# Nanobody interface with a DUF7417 domain-containing protein

Target, a DUF7417 domain-containing protein: MSRMGELVIDMISYESGELDSDDAMDLFATLIKSGMAWTLQGDYGRTARALIDRGLIDEDGDITPLVLEVDWL

Starting nanobody, numbered sequentially rather than by an antibody scheme: EVQLVESGGGVVQPGGSLRLSCAASGFTISENSMYWYRQAAGIERELIARISRKGTIVYVDSVKGRFTISRDNSENTMYLQMNSLRAEDTGLYYCAKKLGGGLFEPSIKIWGQGTLVTVSS

This is the structural model for those sequences.
Amino acid sequence: MSRMGELVIDMISYESGELDSDDAMDLFATLIKSGMAWTLQGDYGRTARALIDRGLIDEDGDITPLVLEVDWL
Amino acid sequence: EVQLVESGGGVVQPGGSLRLSCAASGFTISENSMYWYRQAAGIERELIARISRKGTIVYVDSVKGRFTISRDNSENTMYLQMNSLRAEDTGLYYCAKKLGGGLFEPSIKIWGQGTLVTVSS
Repeated sequence: MSRMGELVIDMISYESGELDSDDAMDLFATLIKSGMAWTLQGDYGRTARALIDRGLIDEDGDITPLVLEVDWL
Repeated sequence: EVQLVESGGGVVQPGGSLRLSCAASGFTISENSMYWYRQAAGIERELIARISRKGTIVYVDSVKGRFTISRDNSENTMYLQMNSLRAEDTGLYYCAKKLGGGLFEPSIKIWGQGTLVTVSS
């Protein structure tokens, strides 16, 4: 399966509420690195911003160690 | 049914090494995020390492560079290689799997029974 195909499957799962939080973190890391987070529908942009503002993903799209301190991951 | 069984704990001297195993049944380890926790006496369980389904690994600073998480898909087993062990690493070590939950939702995990690591001279 292509990298784009895996991304689309994860996005479908995310939008249907079936993607768990760690997989969603990986999804958003990818979307932030590629810049797609800011061009997709508004939920993606709002969620990406929330993750960055909380320090869970940095501006480069890298997941930070702070993820080990939240109880919802 | 989902089950996790930890093994590989024991007594070692400071500076020693141990490899812990987490054997899974009822699900496929490589298709799930997996977690290592430890619990010292009188302290709440501490999350020390996490590997996502896609292989993104995060460690707490106190174990980073000394502990290495890995998976063996053919044996459906996760490992924690623990090097340069210190007295403060003593505790009961658990592996865990999340039972679902999306972003910002409370996390519920299934745990094994734990394996004891004692680091003493």

All structures and effects below were computed, not measured, and real binding may differ.

## CDR3 and CDR1 near target Trp72 and Leu73

Phe104Leu, in the binder's CDR3, was predicted to be deleterious. The phenylalanine had rested against target Leu51, Arg54 and Trp72, whereas leucine reached only Trp72, and neighbouring binder Leu103 lost contact with target Ser21. The smaller side chain probably could not span the surface covered by the aromatic ring. The starting design remained the template.

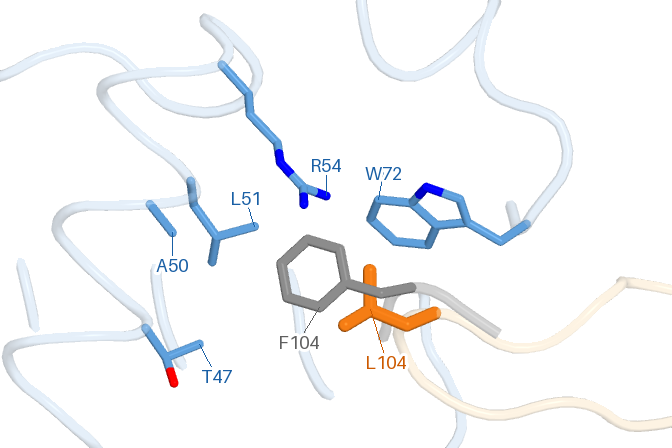
Phe104Leu, with the old side chain in gray, the new one in orange and target residues, including Leu51, Arg54 and Trp72, in blue. Only one of the repeated predictions is pictured each time, with dashes for its possible hydrogen bonds; the description keeps to bonds found in a majority of the models.

Tyr35His in CDR1 increased predicted affinity. Histidine kept the tyrosine's hydrogen bond to target Asp22 and added contact with target Leu73, while binder Lys98 gained a hydrogen bond to the backbone of target Trp72. The compact ring may have fitted better between the acid and the end of the target chain. This variant became the template.

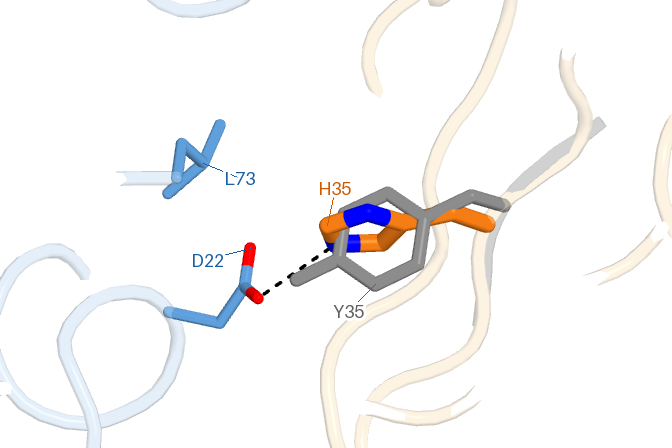
Tyr35His with target Asp22 and Leu73.

## Loops facing the target's Leu19 to Asp23 stretch

In CDR2, Arg53Ser was predicted to be neutral. Arginine had formed salt bridges with target Asp10 and Asp23, while serine hydrogen-bonded to Asp23 through both its side chain and its backbone. Binder Ser33 also gained a hydrogen bond to target Asp20. These polar contacts may have offset the lost charge pairs. The mutation was not kept.

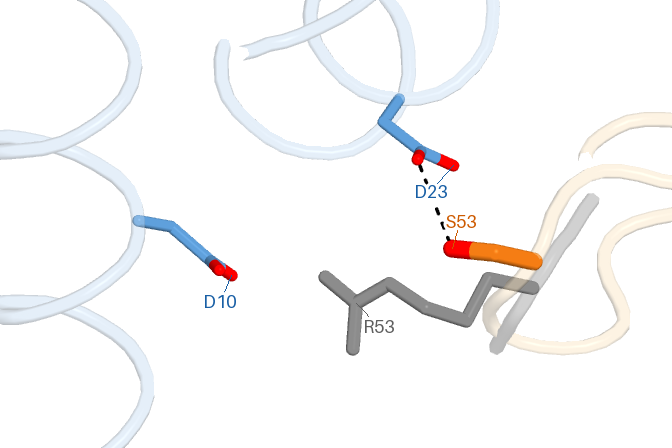
Arg53Ser with target Asp10 and Asp23.

The CDR3 mutation Gly102Leu left predicted affinity about the same. Glycine had only grazed target Leu19, Asp20, Ser21 and Trp72, and leucine remained similarly peripheral, apparently finding no pocket to fill. Elsewhere, binder Lys98 gained a salt bridge to target Asp20, but binder His35 lost its hydrogen bond to target Asp22. The template kept glycine.

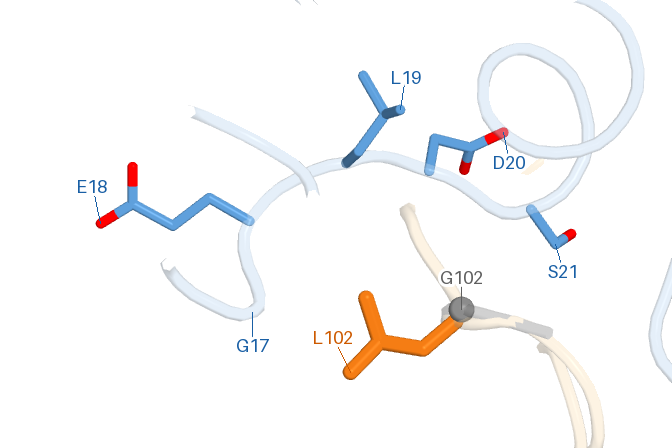
Gly102Leu beside target residues Gly17 to Ser21.

Ser33Ala in CDR1 was expected to enhance affinity. Both side chains lay against target Asp22, and in this template the serine made no hydrogen bond to it. Removing a hydroxyl with no partner across the interface may have lowered the cost of shedding water. Binder Arg50 also gained a hydrogen bond to the target Asp22 backbone, although binder Thr56 lost one to target Asp26. Ala33 was carried forward with His35.

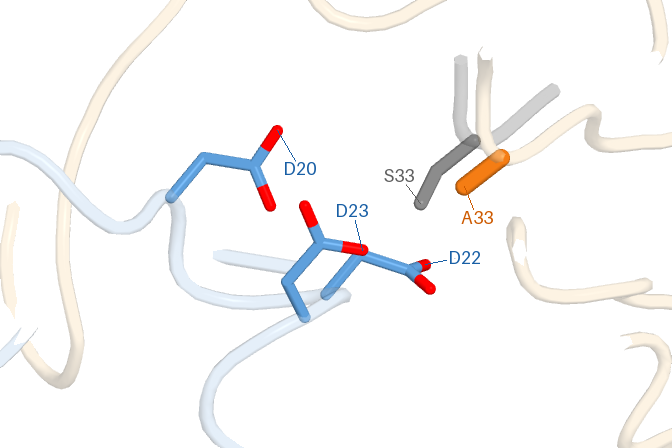
Ser33Ala with target Asp20, Asp22 and Asp23.

With Gly102Ser in CDR3, predicted affinity decreased sharply. Serine made only glancing contact with target Ser21 and Trp72, much as glycine had. Farther away, binder Arg50 lost a salt bridge to target Asp26, and binder Lys98 lost its hydrogen bond to the target Trp72 backbone. The local contacts did not explain so large an effect, especially as the bulkier leucine had been tolerated. The variant was dropped.

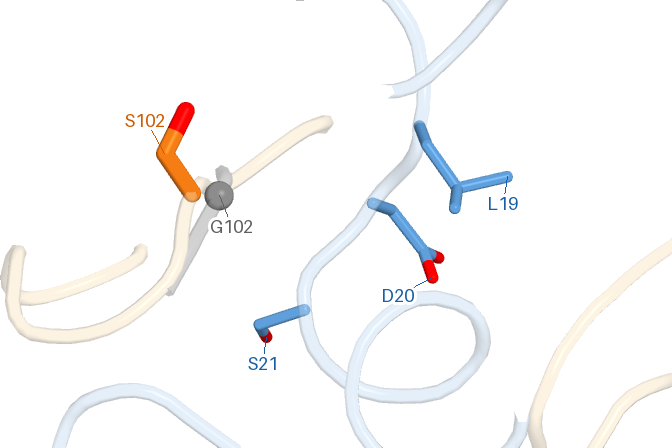
Gly102Ser beside target Leu19, Asp20 and Ser21.

Arg53Ser, repeated on the template containing Ala33, had no clear effect on predicted affinity. The salt bridges to target Asp10 and Asp23 gave way to a hydrogen bond with Asp23. Binder Thr56 regained its bond to target Asp26, and binder Lys98 paired with target Asp22, possibly compensating. Arginine stayed.

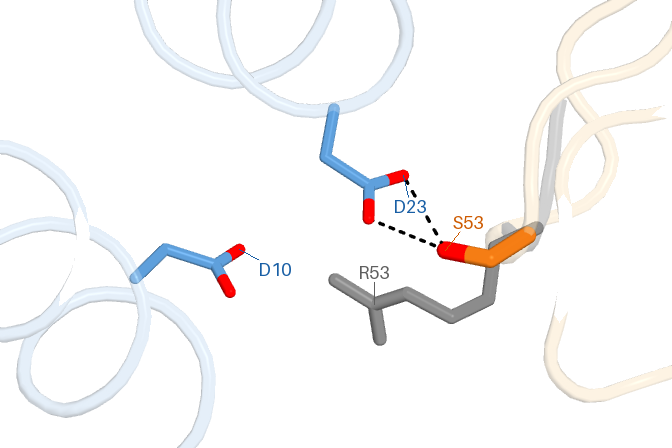
Arg53Ser in the Ala33 background, with target Asp10 and Asp23.

His35Asn in CDR1 was expected to reduce affinity. Histidine had hydrogen-bonded to target Asp22 and leaned on Leu73, but asparagine lost the bond and only brushed the leucine. Although asparagine can donate hydrogen bonds, it seemed too short to reach the acid that both tyrosine and histidine had engaged. His35 was retained.

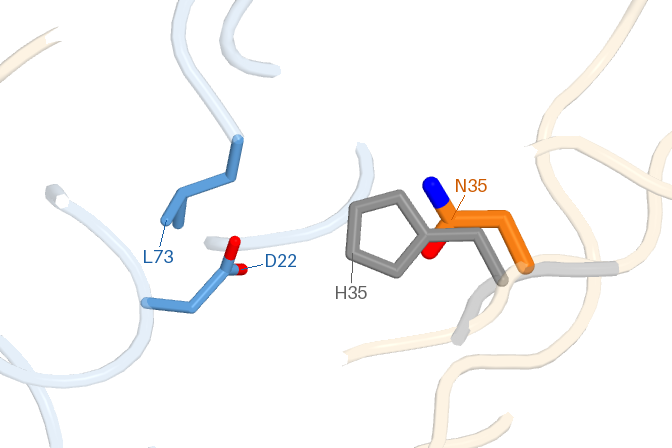
His35Asn with target Asp22 and Leu73.

## Along the target's C-terminal segment

Ser107Glu in CDR3 was predicted to be strongly deleterious. Serine had sat against target Trp72, its backbone hydrogen-bonded to that of target Asp71. Glutamate gave up both contacts and bonded to target Ser21 instead, while binder His35 lost touch with target Leu73. A longer, negatively charged side chain near this acidic surface may have loosened the hold on the target's tail. The template was unchanged.

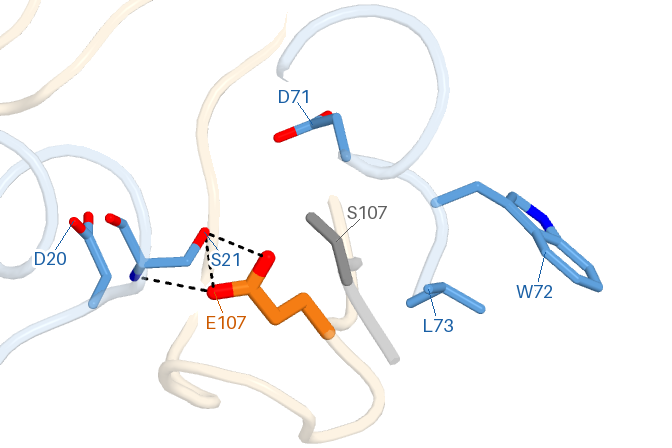
Ser107Glu with target Asp20, Ser21, Asp71, Trp72 and Leu73.

The CDR2 mutation Val58Thr was predicted to be beneficial. Valine had touched target Ile63 and Leu68, and threonine kept only Leu68. Binder Arg50 settled against target Leu68 and Leu73, but lost its bonds to target Asp26 and the Asp22 backbone. A polar residue of similar shape may have suited a partly exposed site, though these mixed changes offered no clear explanation. Thr58 joined the template.

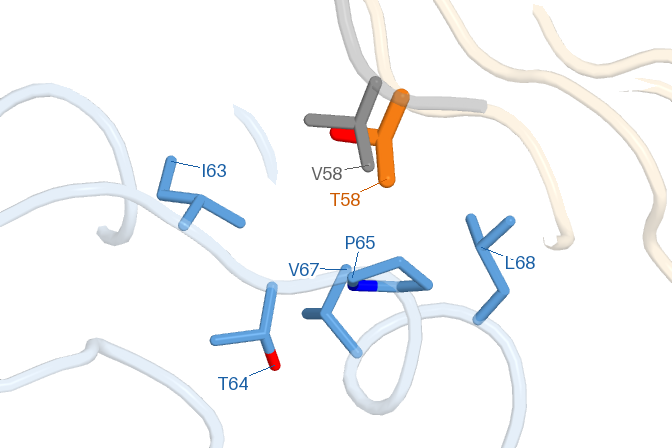
Val58Thr with target Ile63, Pro65, Val67 and Leu68.

Arg50Ser, also in CDR2, caused a large decrease in predicted affinity. Arginine had combined a salt bridge to target Asp22 with packing against Leu68 and Leu73, whereas serine scarcely reached Leu68. Losing both charge and length probably left this part of the target unsupported, despite new CDR3 contacts with target Ser21. The mutation was discarded.

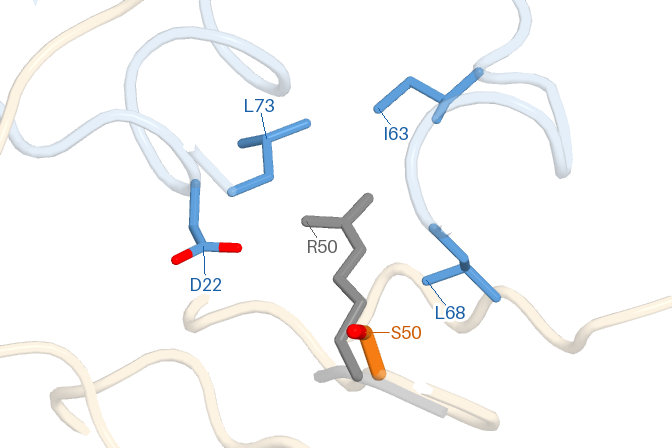
Arg50Ser with target Asp22, Ile63, Leu68 and Leu73.

## The target's aspartate cluster

On the template containing Thr58, Arg53Ser was again predicted to be neutral. Side-chain and backbone hydrogen bonds to target Asp23 replaced the salt bridges to Asp10 and Asp23, and binder Arg50 recovered its salt bridge to target Asp26. The same outcome in three backgrounds suggested that a positive charge here was dispensable. Serine was not adopted.

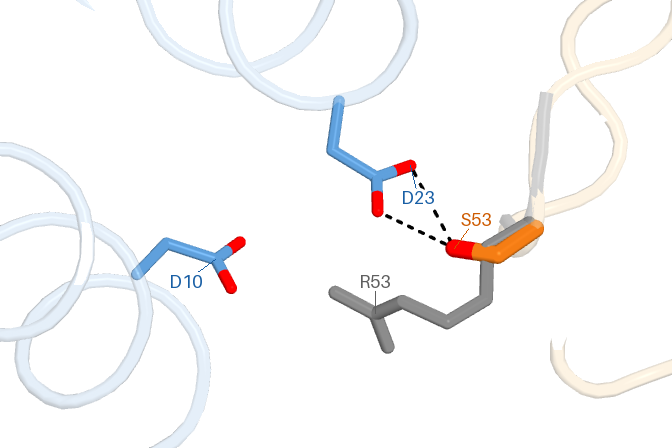
Arg53Ser in the Thr58 background, with target Asp10 and Asp23.

Lys98Tyr, near the start of CDR3, was expected to reduce affinity greatly. Lysine had formed salt bridges with target Asp20 and Asp22, hydrogen-bonded to Ser21 and touched Leu73. Tyrosine merely lay against Asp20. A rigid, neutral ring presumably could not replace a flexible amine bridging neighbouring acids. The template kept Lys98.

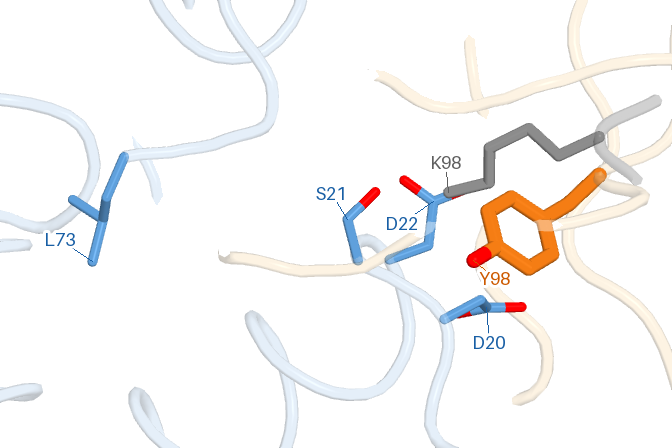
Lys98Tyr with target Asp20, Ser21, Asp22 and Leu73.

Predicted affinity decreased steeply with Ser52Asp in CDR2. The serine's hydrogen bond to target Asp26 was replaced by a close approach between negative charges, which probably repelled each other. Binder His35 and Arg50 also lost contact with target Leu73, suggesting that the disturbance spread. The variant was set aside.

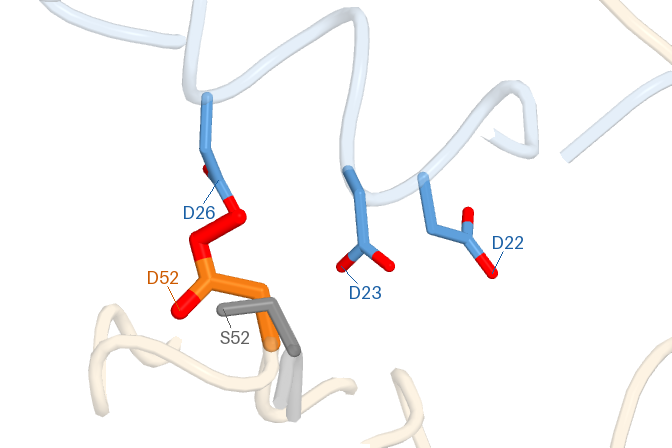
Ser52Asp with target Asp22, Asp23 and Asp26.

## Around target Leu68 and Ser21

Tyr59Val, at the end of CDR2, was expected to leave affinity essentially unchanged. Both residues only skimmed target Pro65 and Leu68, although binder Asp61 gained contact with Pro65. The aromatic ring appeared to contribute little to the interface. Tyr59 remained in the template.

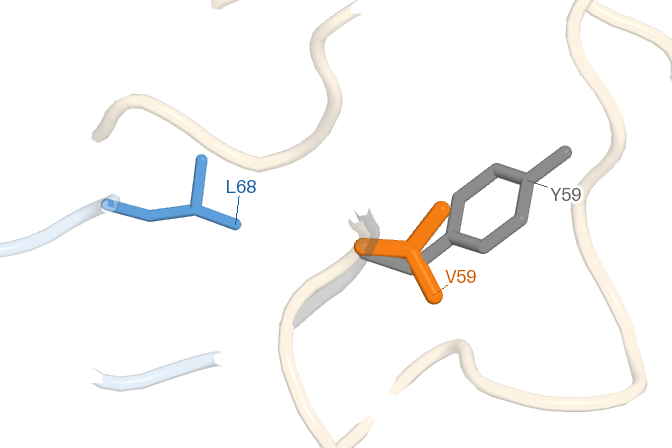
Tyr59Val beside target Leu68.

In CDR3, Gly102Val was predicted to be neutral. Like glycine, valine stayed at the fringe of target Leu19, Ser21 and Trp72, while binder Gly101 gained a backbone hydrogen bond to Ser21. Tolerance of both valine and leucine argued against crowding, or a strict need for glycine, as the cause of the serine result. The mutation was not carried forward.

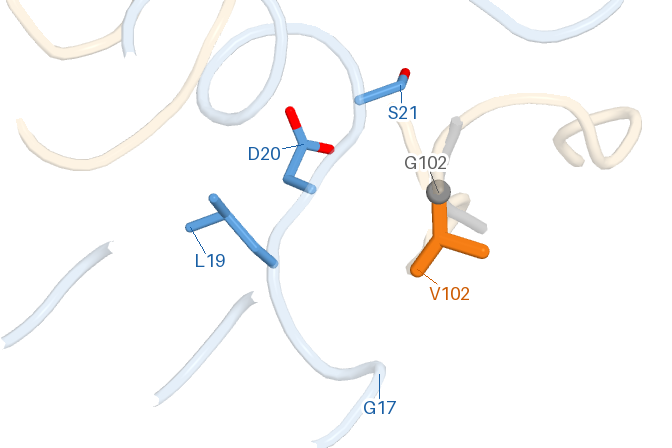
Gly102Val beside target Gly17, Leu19, Asp20 and Ser21.

Arg50His in CDR2 markedly decreased predicted affinity. Histidine still touched target Leu73, but lost the salt bridge to Asp22 and the contact with Leu68. Binder His35 also lost its hydrogen bond to target Asp22. As with serine, a shorter and largely uncharged residue seemed unable to serve both the acid and the leucines. Arg50 stayed.

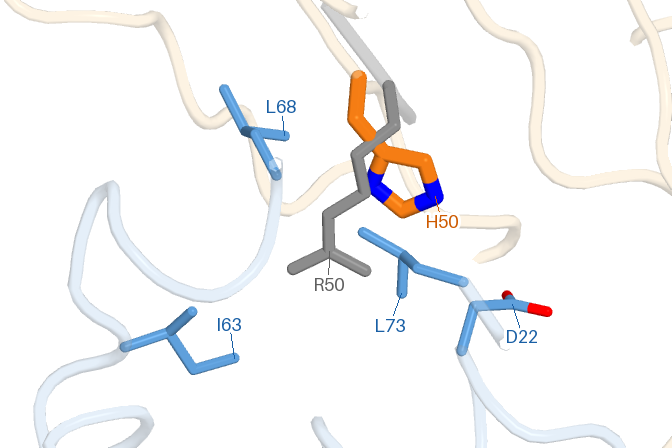
Arg50His with target Asp22, Ile63, Leu68 and Leu73.

## The interface as a whole

The best design carried Ser33Ala/Tyr35His/Val58Thr. Its predicted affinity was far higher than that of the starting nanobody, and its interface was modelled with confidence.

Final sequence: EVQLVESGGGVVQPGGSLRLSCAASGFTISENAMHWYRQAAGIERELIARISRKGTITYVDSVKGRFTISRDNSENTMYLQMNSLRAEDTGLYYCAKKLGGGLFEPSIKIWGQGTLVTVSS

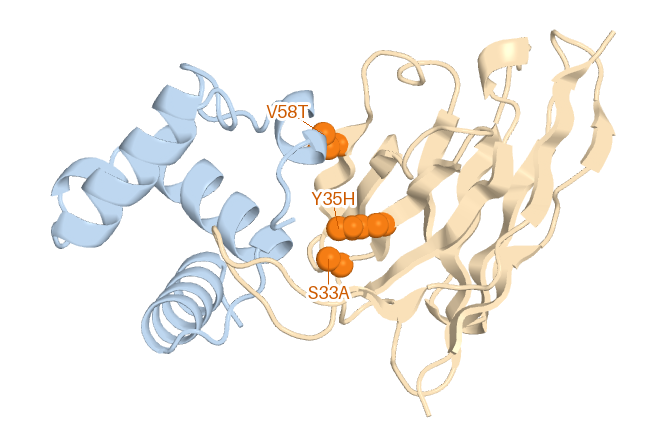
The final complex, with the target in pale blue, the binder in pale orange and the Ser33Ala/Tyr35His/Val58Thr side chains as orange spheres.

The predictions favored a binder that engaged the target's aspartates and its hydrophobic C-terminal residues together. Long, positive side chains at binder positions 50 and 98 did both, pairing with target Asp22 while touching Leu73. Histidine was preferred to tyrosine or asparagine at binder position 35, where it linked those same target residues. Binder Phe104 supplied a broad aromatic surface against target Leu51, Arg54 and Trp72. Around these, the predictions favored small binder residues: alanine at 33, threonine at 58, and serine rather than an acid at 52 and 107.

Binder positions 53 and 59 tolerated the replacements tried, and position 102 accepted leucine or valine without gain. The changes predicted to be worth avoiding were adding negative charge near the target's aspartates, replacing binder Arg50 or Lys98 with uncharged residues, shrinking binder His35 or Phe104 and, for reasons that remained unclear, placing serine at binder position 102.